How does an antibody cover exposed aromatic and aliphatic side chains while satisfying the charged groups beside them? This site on the bacterial ribosomal silencing factor RsfS poses that problem across helices, strands and loops.

Target sequence: MTPMEKARLCLATILERKAVDPVLLHVEGLTTVADYFLITGGNSTRQVQAISRHLQRTLKDKGVKAYGVEGEQEGRWVLLDYGEVVIHVFYQPVREFYDLEGLWVEAPEVSLET

Starting antibody Fv: VH: QVQLQESGPGLVKPSETLSLTCTVSGFSRTSDLVHWVRQAPGKGLEWLGVILLYDPTKYNTPFTSRLTISVDTSKNQFSLKLSSVTAADTAVYYCARGTLLFSYHWGQGTLVTVSS VL: EIVLTQSPDFQSVTPKEKVTITCRASQSVLDFLHWYQQKPDQSPKLLIKHATTLVSGIPSRFSGSGSGTDFTLTINSLEAEDAATYYCQQYRKNPLTFGQGTKLEIK

Predicted structure:
């Protein structure tokens, strides 16, 4: 599975739980952490948790394991590390504070069209 | 086990650059947010900024022109540089490990005095 | 920036009494507020996160309440070891800001 294919799978999966305003950033060459950042949110901490759990279940069923998951119990900022793809799921008011996509102004946004 | 240790000079002359390091043991790729906070003698706490391991940094807005927070992942070291210091920058400087939202492991702090 | 105003600035208290410390934000911070304890010559320690959630390992005599602009830290049955300065902190907007602190001393 290519990094882009993994990123698209993550995107499709979070949308099944009505993830809010997803943004996919191509960060290859700007950092060594990942090739893509997927940034999204939920309108409640429970929705954030549901997005995170659904993502993990779907990827596990396809043999893709997370290297780490943080913040899921609180549901305010969940970070899911899938290696080439790092997913950030925010409770939307927390997203407004951090503005992660604004910190990566040099990263191209990837089209969300399938 | 997480431990944080601040280090740097105790005395800095006005107009020079204050430079501190914070060494964090037990660091992880995705969980290491480091905050910098200072406390002037007899005063309250002032947040300076936070950095993820993979940069970028979020700063307290008044400091954006003078403050640089950085990380050297090969040494597990976080650095703070504050340029053009005055006596108002005299404080105990803390580094603290935590999430974006709160800090749960604090260093012991190091006093920096700005004086001629 | 969001200004947090604590009340009182200082309180002399007797062990076993109930103590209430307030924090008022200049604009709504939702529940994006933490409480820290700082004992003399020590670094701050997180007590309460997200206005009401007690941090693991903190004694149950501590509690937090409120949302929006008005927040309260309560110590039920104060103990001598609770003599410290208490700070609220908001994370709703950059910059993160702290209240000015409330110093509790044992009478």
């Amino acid at each position: 599975m290519t990094p882009m294919e993994k990123a698209r799978l993550c995107l499709a999966t979070i949308l099944e739980r009505k993830a809010v305003d997803p943004v996919l950033l191509h960060v290859e060459g700007l950092t060594t952490v990942a090739d893509y950042f997927l940034i999204t949110g939920g309108n409640s901490t429970r929705q954030v948790q549901a997005i995170s759990r659904h993502l993990q279940r779907t990827l596990k069923d396809k043999g893709v394991k997370a290297y780490g998951v943080e913040g899921e119990q609180e549901g305010r900022w969940v970070l899911l590390d899938y290696g080439e793809v790092v997913i950030h799921v925010f409770y939307q008011p927390v997203r407004e504070f951090y503005d992660l996509e604004g910190l990566w102004v040099e990263a191209p946004e990837v089209s969300l069209e399938t | 086990q997480v431990q944080l240790q601040e280090s740097g000079p105790g005395l800095v002359k006005p107009s020079e650059t204050l430079s501190l390091t914070c060494t964090v043991s037990g660091f992880s790729r995705t969980s290491d947010l480091v905050h910098w906070v200072r406390q002037a003698p007899g005063k309250g706490l002032e947040w300076l900024g936070v950095i993820l391991l993979y940069d970028p940094t979020k700063y307290n807005t008044p400091f954006t022109s003078r403050l640089t927070i950085s990380v050297d992942t090969s040494k597990n070291q976080f650095s703070l540089k504050l340029s053009s210091v005055t006596a108002a920058d005299t404080a105990v400087y803390y580094c603290a490990r935590g999430t974006l939202l709160f800090s749960y492991h604090w260093g012991q702090g190091t006093l920096v005095t700005v004086s001629s | 920036e969001i200004v947090l105003t604590q009340s009182p600035d200082f309180q002399s208290v007797t062990p076993k009494e109930k103590v209430t410390i307030t924090c008022r934000a200049s604009q709504s911070v939702l529940d994006f507020l933490h409480w820290y304890q700082q004992k003399p010559d020590q670094s701050p320690k997180l007590l309460i996160k997200h206005a009401t959630t007690l941090v693991s390992g903190i004694p149950s005599r501590f509690s937090g309440s409120g949302s929006g602009t008005d927040f309260t830290l309560t110590i039920n049955s104060l103990e001598a070891e609770d003599a410290a300065t208490y700070y609220c902190q908001q994370y709703r907007k950059n910059p993160l800001t702290f209240g000015q602190g409330t110093k509790l001393e044992i009478k």

All structures and binding outcomes here are computed, not measured. Numbering is sequential along each chain. Antibody residues are marked heavy-chain or light-chain, and all others belong to the target. Each trial alters the working design, the best so far, and is compared with it.

## Trial 1: light-chain N94W

Problem: Light-chain Asn94 rests against Phe97. What does tryptophan do here?

Solution: Predicted affinity falls, so asparagine stays. Tryptophan contacts Phe97 and Tyr98 and hydrogen-bonds to the Phe97 backbone, but heavy-chain contacts with Trp77 and Tyr98 are lost. Its bulk may displace its neighbours.

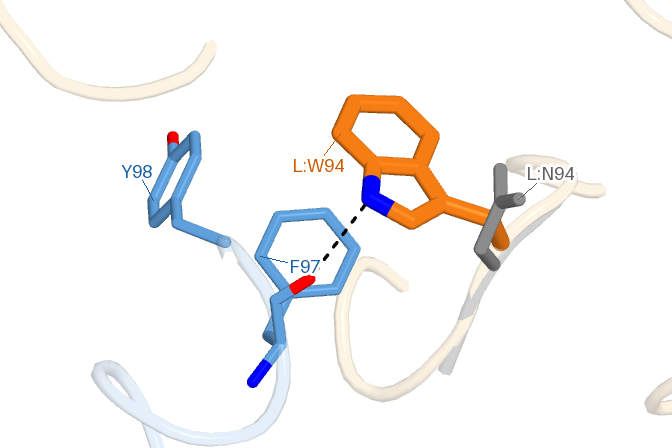
Light-chain N94W beside Phe97 and Tyr98, with the old side chain gray, the new one orange and target residues blue. Throughout, dashed lines are the polar contacts of just the one model drawn; the text counts only contacts that most of the models share.

## Trial 2: heavy-chain R29A

Problem: Heavy-chain Arg29 forms a salt bridge with Asp81 and hydrogen-bonds to the Val33 backbone. How does alanine compare?

Solution: Predicted binding is weaker, and arginine remains. Alanine makes no lasting target contact, so the missing polar interactions probably explain the cost.

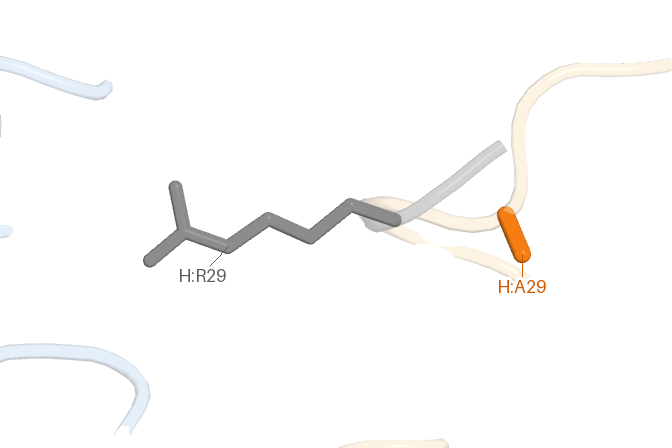
Heavy-chain R29A, with the old binder overlaid on the new pose.

## Trial 3: heavy-chain L52R, K58L and F102Y

Problem: Heavy-chain Leu52 and Lys58 both touch target Tyr98, the lysine also hydrogen-bonding to its backbone. Heavy-chain Phe102 grazes Glu74. What follows when they become arginine, leucine and tyrosine?

Solution: Predicted affinity rises sharply, and all three enter the working design. Arginine lies against Trp77, leucine meets Phe97 and Leu103, and tyrosine hydrogen-bonds to Glu74. The unchanged heavy-chain Asp55 gains hydrogen bonds to Tyr98 and Trp104. CDR-H2 may fit better, but this trial cannot credit any single substitution.

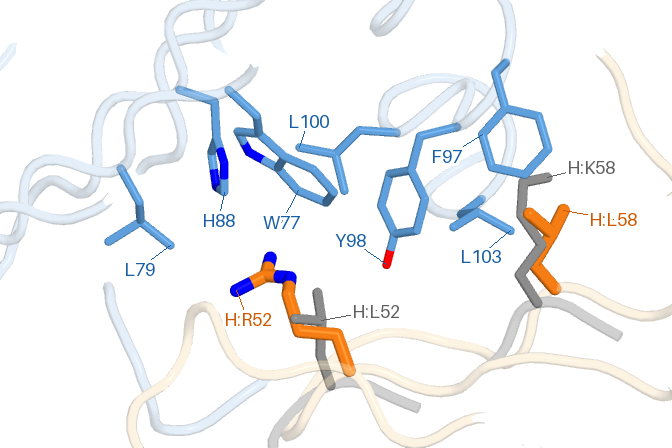
Heavy-chain L52R and K58L near Trp77, Phe97, Tyr98 and Leu103.

## Trial 4: heavy-chain D55F

Problem: Heavy-chain Asp55 hydrogen-bonds to Tyr98 and Trp104 amid hydrophobic side chains. How does phenylalanine fare?

Solution: It is predicted to impair binding severely and is discarded. The ring reaches Trp77, His88 and Leu100, but this packing apparently cannot replace bonds to the tyrosine hydroxyl and indole NH.

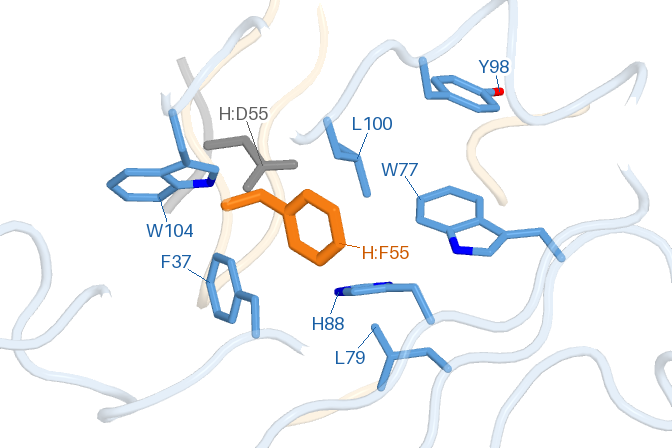
Heavy-chain D55F among Trp77, His88, Tyr98, Leu100 and Trp104.

## Trial 5: heavy-chain Y102F

Problem: Heavy-chain Tyr102 hydrogen-bonds to Glu74. What happens without its hydroxyl?

Solution: The reversal is predicted to be neutral, and tyrosine stays. Phenylalanine holds no persistent contact, suggesting that the bond adds little and that Trial 3 owes its gain to the CDR-H2 pair.

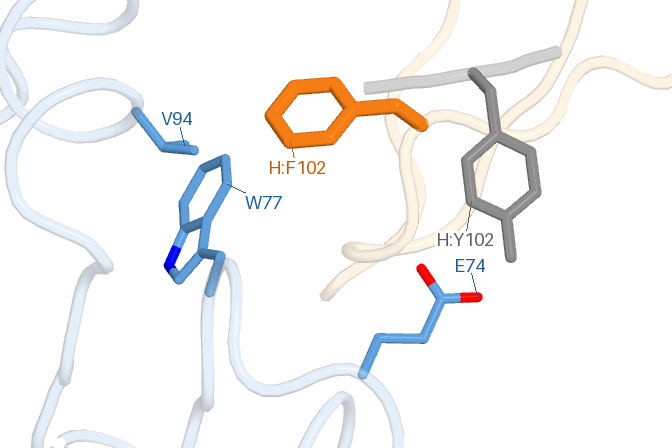
Heavy-chain Y102F with Glu74, Trp77 and Val94.

## Trial 6: heavy-chain P56G

Problem: Heavy-chain Pro56 sits against Leu103 and Trp104. What does glycine change?

Solution: Predicted binding is much weaker, so proline is retained. Glycine only brushes Tyr98 and Trp104, and heavy-chain Asp55 loses its bonds to both. Proline probably supplies packing while its rigid ring positions the aspartate.

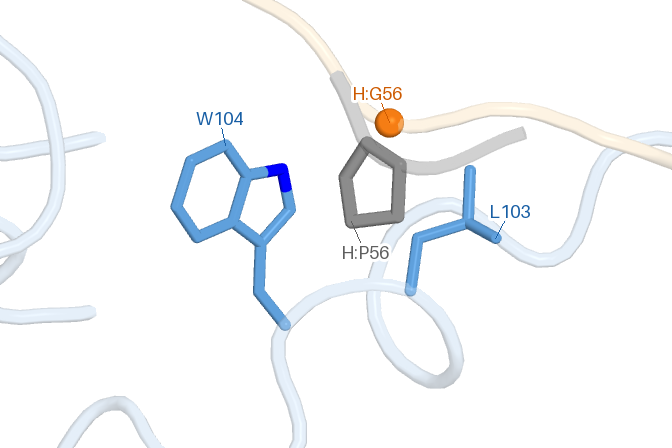
Heavy-chain P56G beside Leu103 and Trp104.

## Trial 7: light-chain L96F

Problem: Light-chain Leu96 touches Phe97. How does an aromatic partner compare?

Solution: Predicted affinity falls steeply, and leucine stays. The new ring still meets Phe97, but heavy-chain Leu58 loses that contact and heavy-chain Asp55 loses its Tyr98 bond. Crowding is the likely cause.

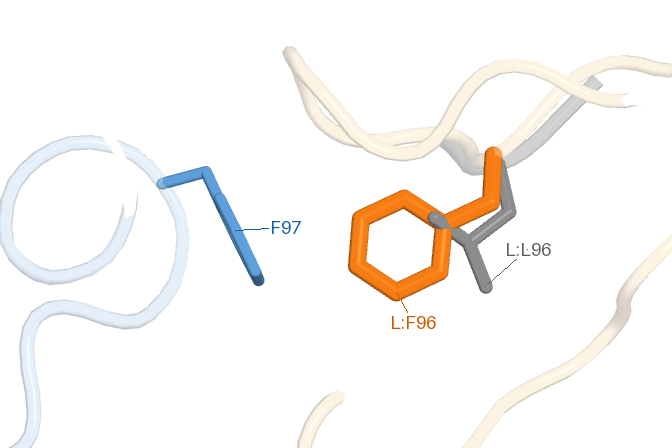
Light-chain L96F beside Phe97.

## Trial 8: heavy-chain L101Y

Problem: Heavy-chain Leu101 contacts Trp77, Val94 and Phe97. What does tyrosine do?

Solution: Predicted binding is about the same, leaving the working design unchanged. Tyrosine lies against Arg76 and Val94 and hydrogen-bonds to the Trp77 backbone, apparently an even exchange.

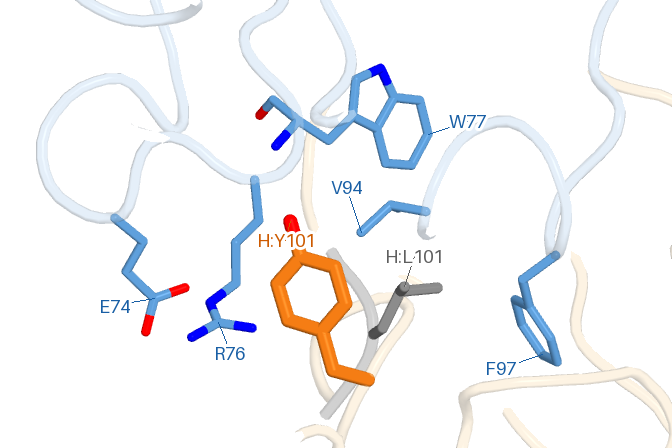
Heavy-chain L101Y with Arg76, Trp77, Val94 and Phe97.

## Trial 9: heavy-chain L33R and D55Y, light-chain L96D

Problem: Heavy-chain Leu33 touches Trp77, heavy-chain Asp55 bonds to Tyr98 and Trp104, and light-chain Leu96 touches Phe97. What if they become arginine, tyrosine and aspartate?

Solution: The combination is predicted to be strongly deleterious and is dropped. No reliable pose emerges, so its contacts are unknown. Placing charges against aromatic surfaces and removing the aspartate could both contribute.

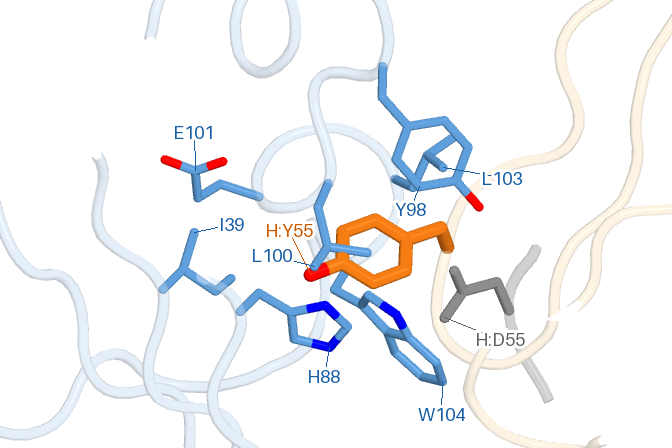
Heavy-chain D55Y overlaid on the earlier design's pose, near Tyr98, Leu100 and Trp104.

## Trial 10: light-chain F32L

Problem: Light-chain Phe32 covers target Tyr91, Pro93 and Val94. How does the smaller leucine fare?

Solution: Predicted binding is stronger, and leucine joins the working design. It keeps Pro93 and Val94, while light-chain Arg92 gains contact with Pro93 and heavy-chain Trp47 with Phe97. Less bulk may let the surrounding residues settle closer.

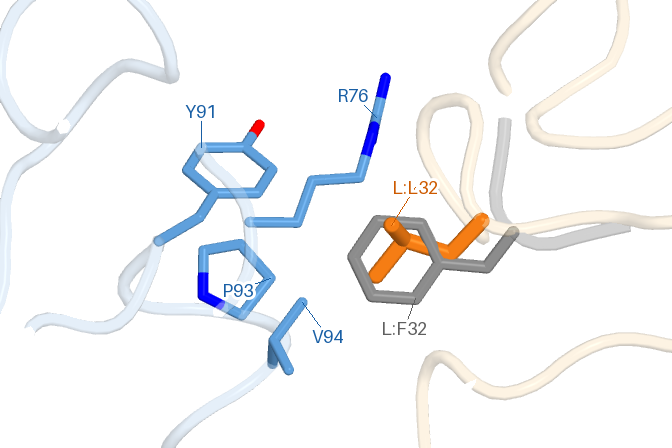
Light-chain F32L with target Tyr91, Pro93 and Val94.

## Trial 11: light-chain L32A

Problem: Light-chain Leu32 now contacts Pro93 and Val94. What about shrinking it to alanine?

Solution: This is predicted to impair binding, so leucine remains. Alanine seems too short to maintain contact. Of the three side chains tried, the intermediate size appears to fit best.

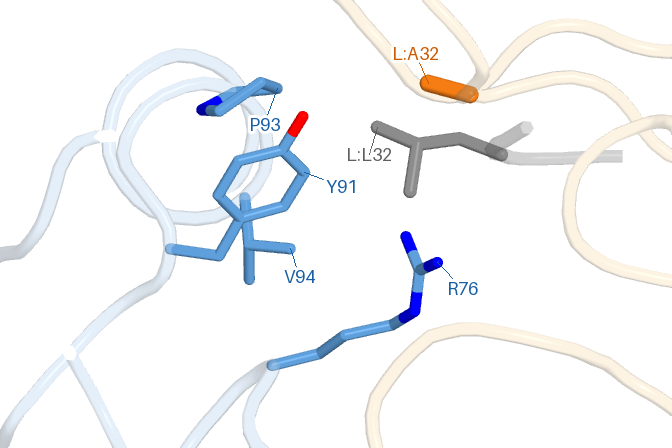
Light-chain L32A near Pro93 and Val94.

## Trial 12: heavy-chain D55V, light-chain K49N and K93F

Problem: Heavy-chain Asp55 bonds to Tyr98 and Trp104, light-chain Lys49 forms a salt bridge with Glu74, and light-chain Lys93 skims Phe97. What do valine, asparagine and phenylalanine do together?

Solution: Predicted affinity falls sharply, and none is kept. Valine meets Phe37 and Leu100, asparagine finds no stable partner, and phenylalanine only skims Phe97. Lost polar bonds are a plausible cause, echoing Trial 4, though the effects cannot be separated.

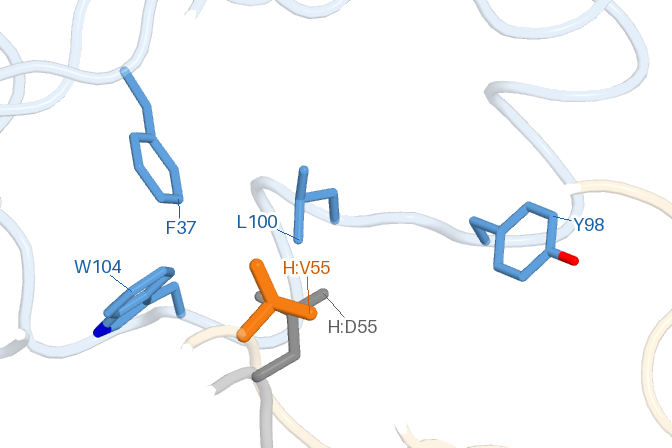
Heavy-chain D55V among Phe37, Tyr98, Leu100 and Trp104.

## Trial 13: heavy-chain P56L

Problem: Heavy-chain Pro56 contacts Leu103 and Trp104. How does a larger hydrophobic residue compare?

Solution: Leucine is predicted to be highly deleterious, so proline stays. The new side chain retains only Leu103, and heavy-chain Asp55 loses its Tyr98 bond. Taken with glycine, this suggests that proline's shape matters beyond its hydrophobicity.

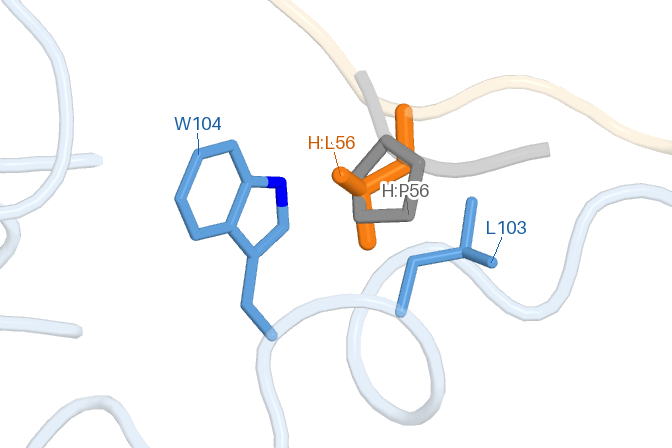
Heavy-chain P56L beside Leu103 and Trp104.

## Trial 14: heavy-chain L58Y

Problem: Heavy-chain Leu58 nestles among Phe97, Tyr98 and Leu103. What happens with tyrosine?

Solution: Predicted binding is far weaker, and leucine is kept. Tyrosine preserves those partners and hydrogen-bonds to the Phe97 backbone, but heavy-chain Trp47, heavy-chain Leu101 and light-chain Asn94 all lose Phe97. The larger ring probably disturbs this shared packing.

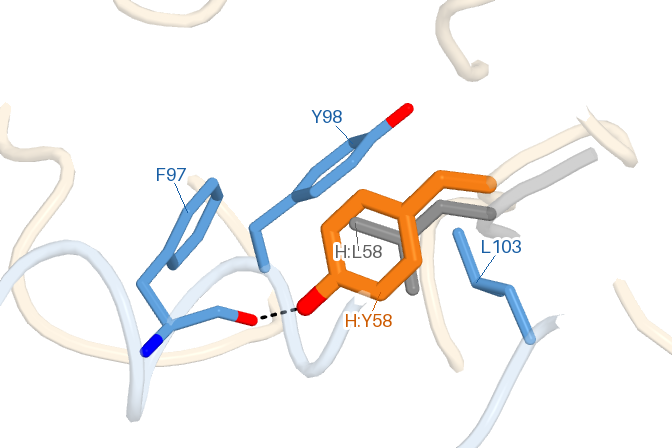
Heavy-chain L58Y with Phe97, Tyr98 and Leu103.

## Trial 15: heavy-chain R52L

Problem: Heavy-chain Arg52 lies against Trp77. What does restoring leucine do?

Solution: Predicted affinity falls, so arginine stays. Leucine also reaches Trp77, but heavy-chain Leu33 loses that contact and heavy-chain Asp55 loses its Tyr98 bond. Arginine may help organize its neighbours.

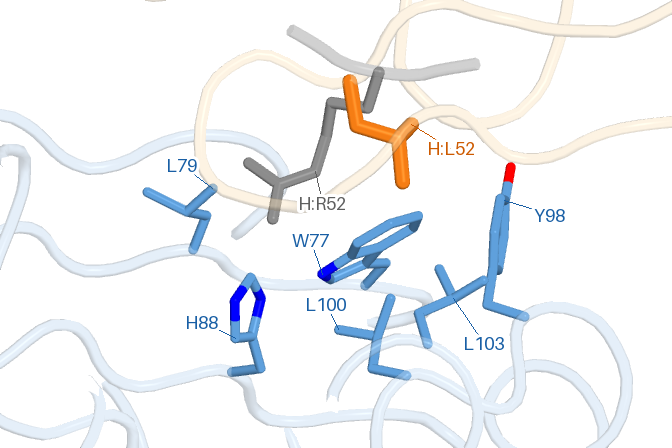
Heavy-chain R52L near Trp77, Leu79 and Tyr98.

## Trial 16: heavy-chain S31R

Problem: Heavy-chain Ser31 touches Glu70. How does a positive charge fare beside this acid?

Solution: The substitution is predicted to be deleterious and is set aside. Arginine forms a salt bridge with Glu70, bonds to it through its own backbone and reaches Trp77 and Leu79. These contacts do not explain the loss.

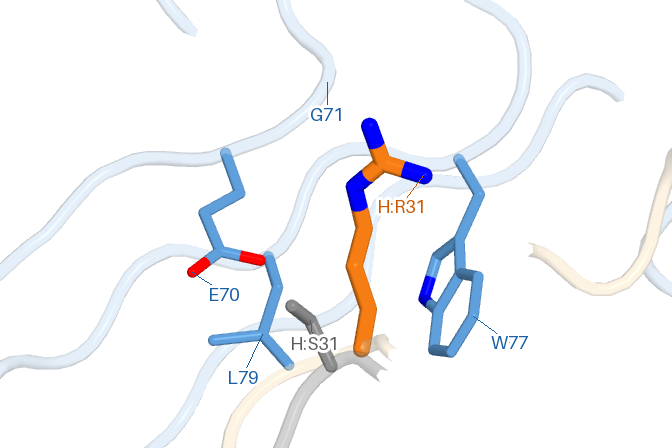
Heavy-chain S31R with Glu70, Trp77 and Leu79.

## Trial 17: heavy-chain L101D

Problem: Heavy-chain Leu101 now rests against Trp77 and Phe97. How does aspartate compare?

Solution: It is predicted to improve binding and enters the working design. Aspartate hydrogen-bonds to the Gly71 backbone, while heavy-chain Tyr102 trades its Glu74 bond for contact with Arg76. Since tyrosine's backbone bond in Trial 8 brings no gain, the benefit may depend on a short polar side chain engaging this particular loop.

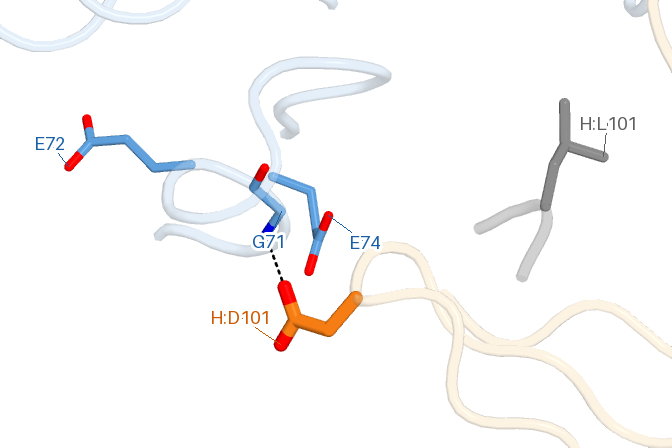
Heavy-chain L101D near Gly71, Glu72 and Glu74, with the old binder overlaid on the new pose.

## What the target wants

The best design carries heavy-chain L52R, K58L, L101D and F102Y with light-chain F32L, and its predicted binding is far stronger than the starting design's.

Final sequence: VH: QVQLQESGPGLVKPSETLSLTCTVSGFSRTSDLVHWVRQAPGKGLEWLGVIRLYDPTLYNTPFTSRLTISVDTSKNQFSLKLSSVTAADTAVYYCARGTLDYSYHWGQGTLVTVSS VL: EIVLTQSPDFQSVTPKEKVTITCRASQSVLDLLHWYQQKPDQSPKLLIKHATTLVSGIPSRFSGSGSGTDFTLTINSLEAEDAATYYCQQYRKNPLTFGQGTKLEIK

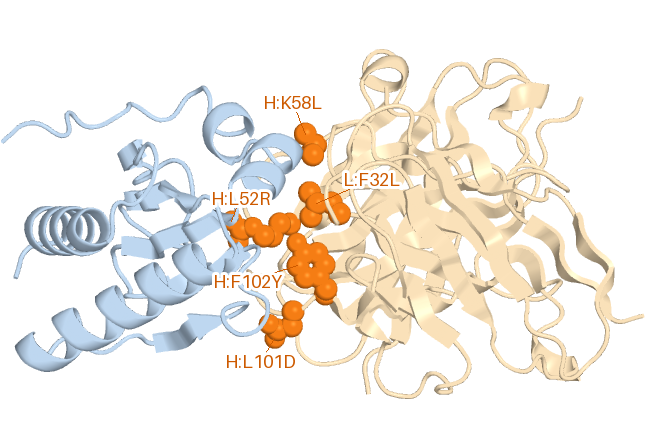
The final complex, with the target pale blue, the binder pale orange and side chains that differ from the start as orange spheres.

The predictions favor a precisely shaped CDR-H2. In the heavy chain, that means arginine at 52 against target Trp77, aspartate at 55 accepting hydrogen bonds from target Tyr98 and Trp104, and proline at 56 beside it. They also favor leucine at heavy-chain 58 and light-chain 96 around Phe97, and at light-chain 32 against Pro93 and Val94.

On the polar side of the site, they prefer aspartate at heavy-chain 101 and arginine over alanine at heavy-chain 29, which pairs with Glu70 in the final model. Heavy-chain 102 accepts tyrosine or phenylalanine where tested.

They disfavor bulkier aromatics around Phe97, hydrophobic replacements for heavy-chain Asp55, arginine at heavy-chain 31 and alanine at light-chain 32. An added contact often fails to raise predicted affinity when neighbouring residues lose theirs.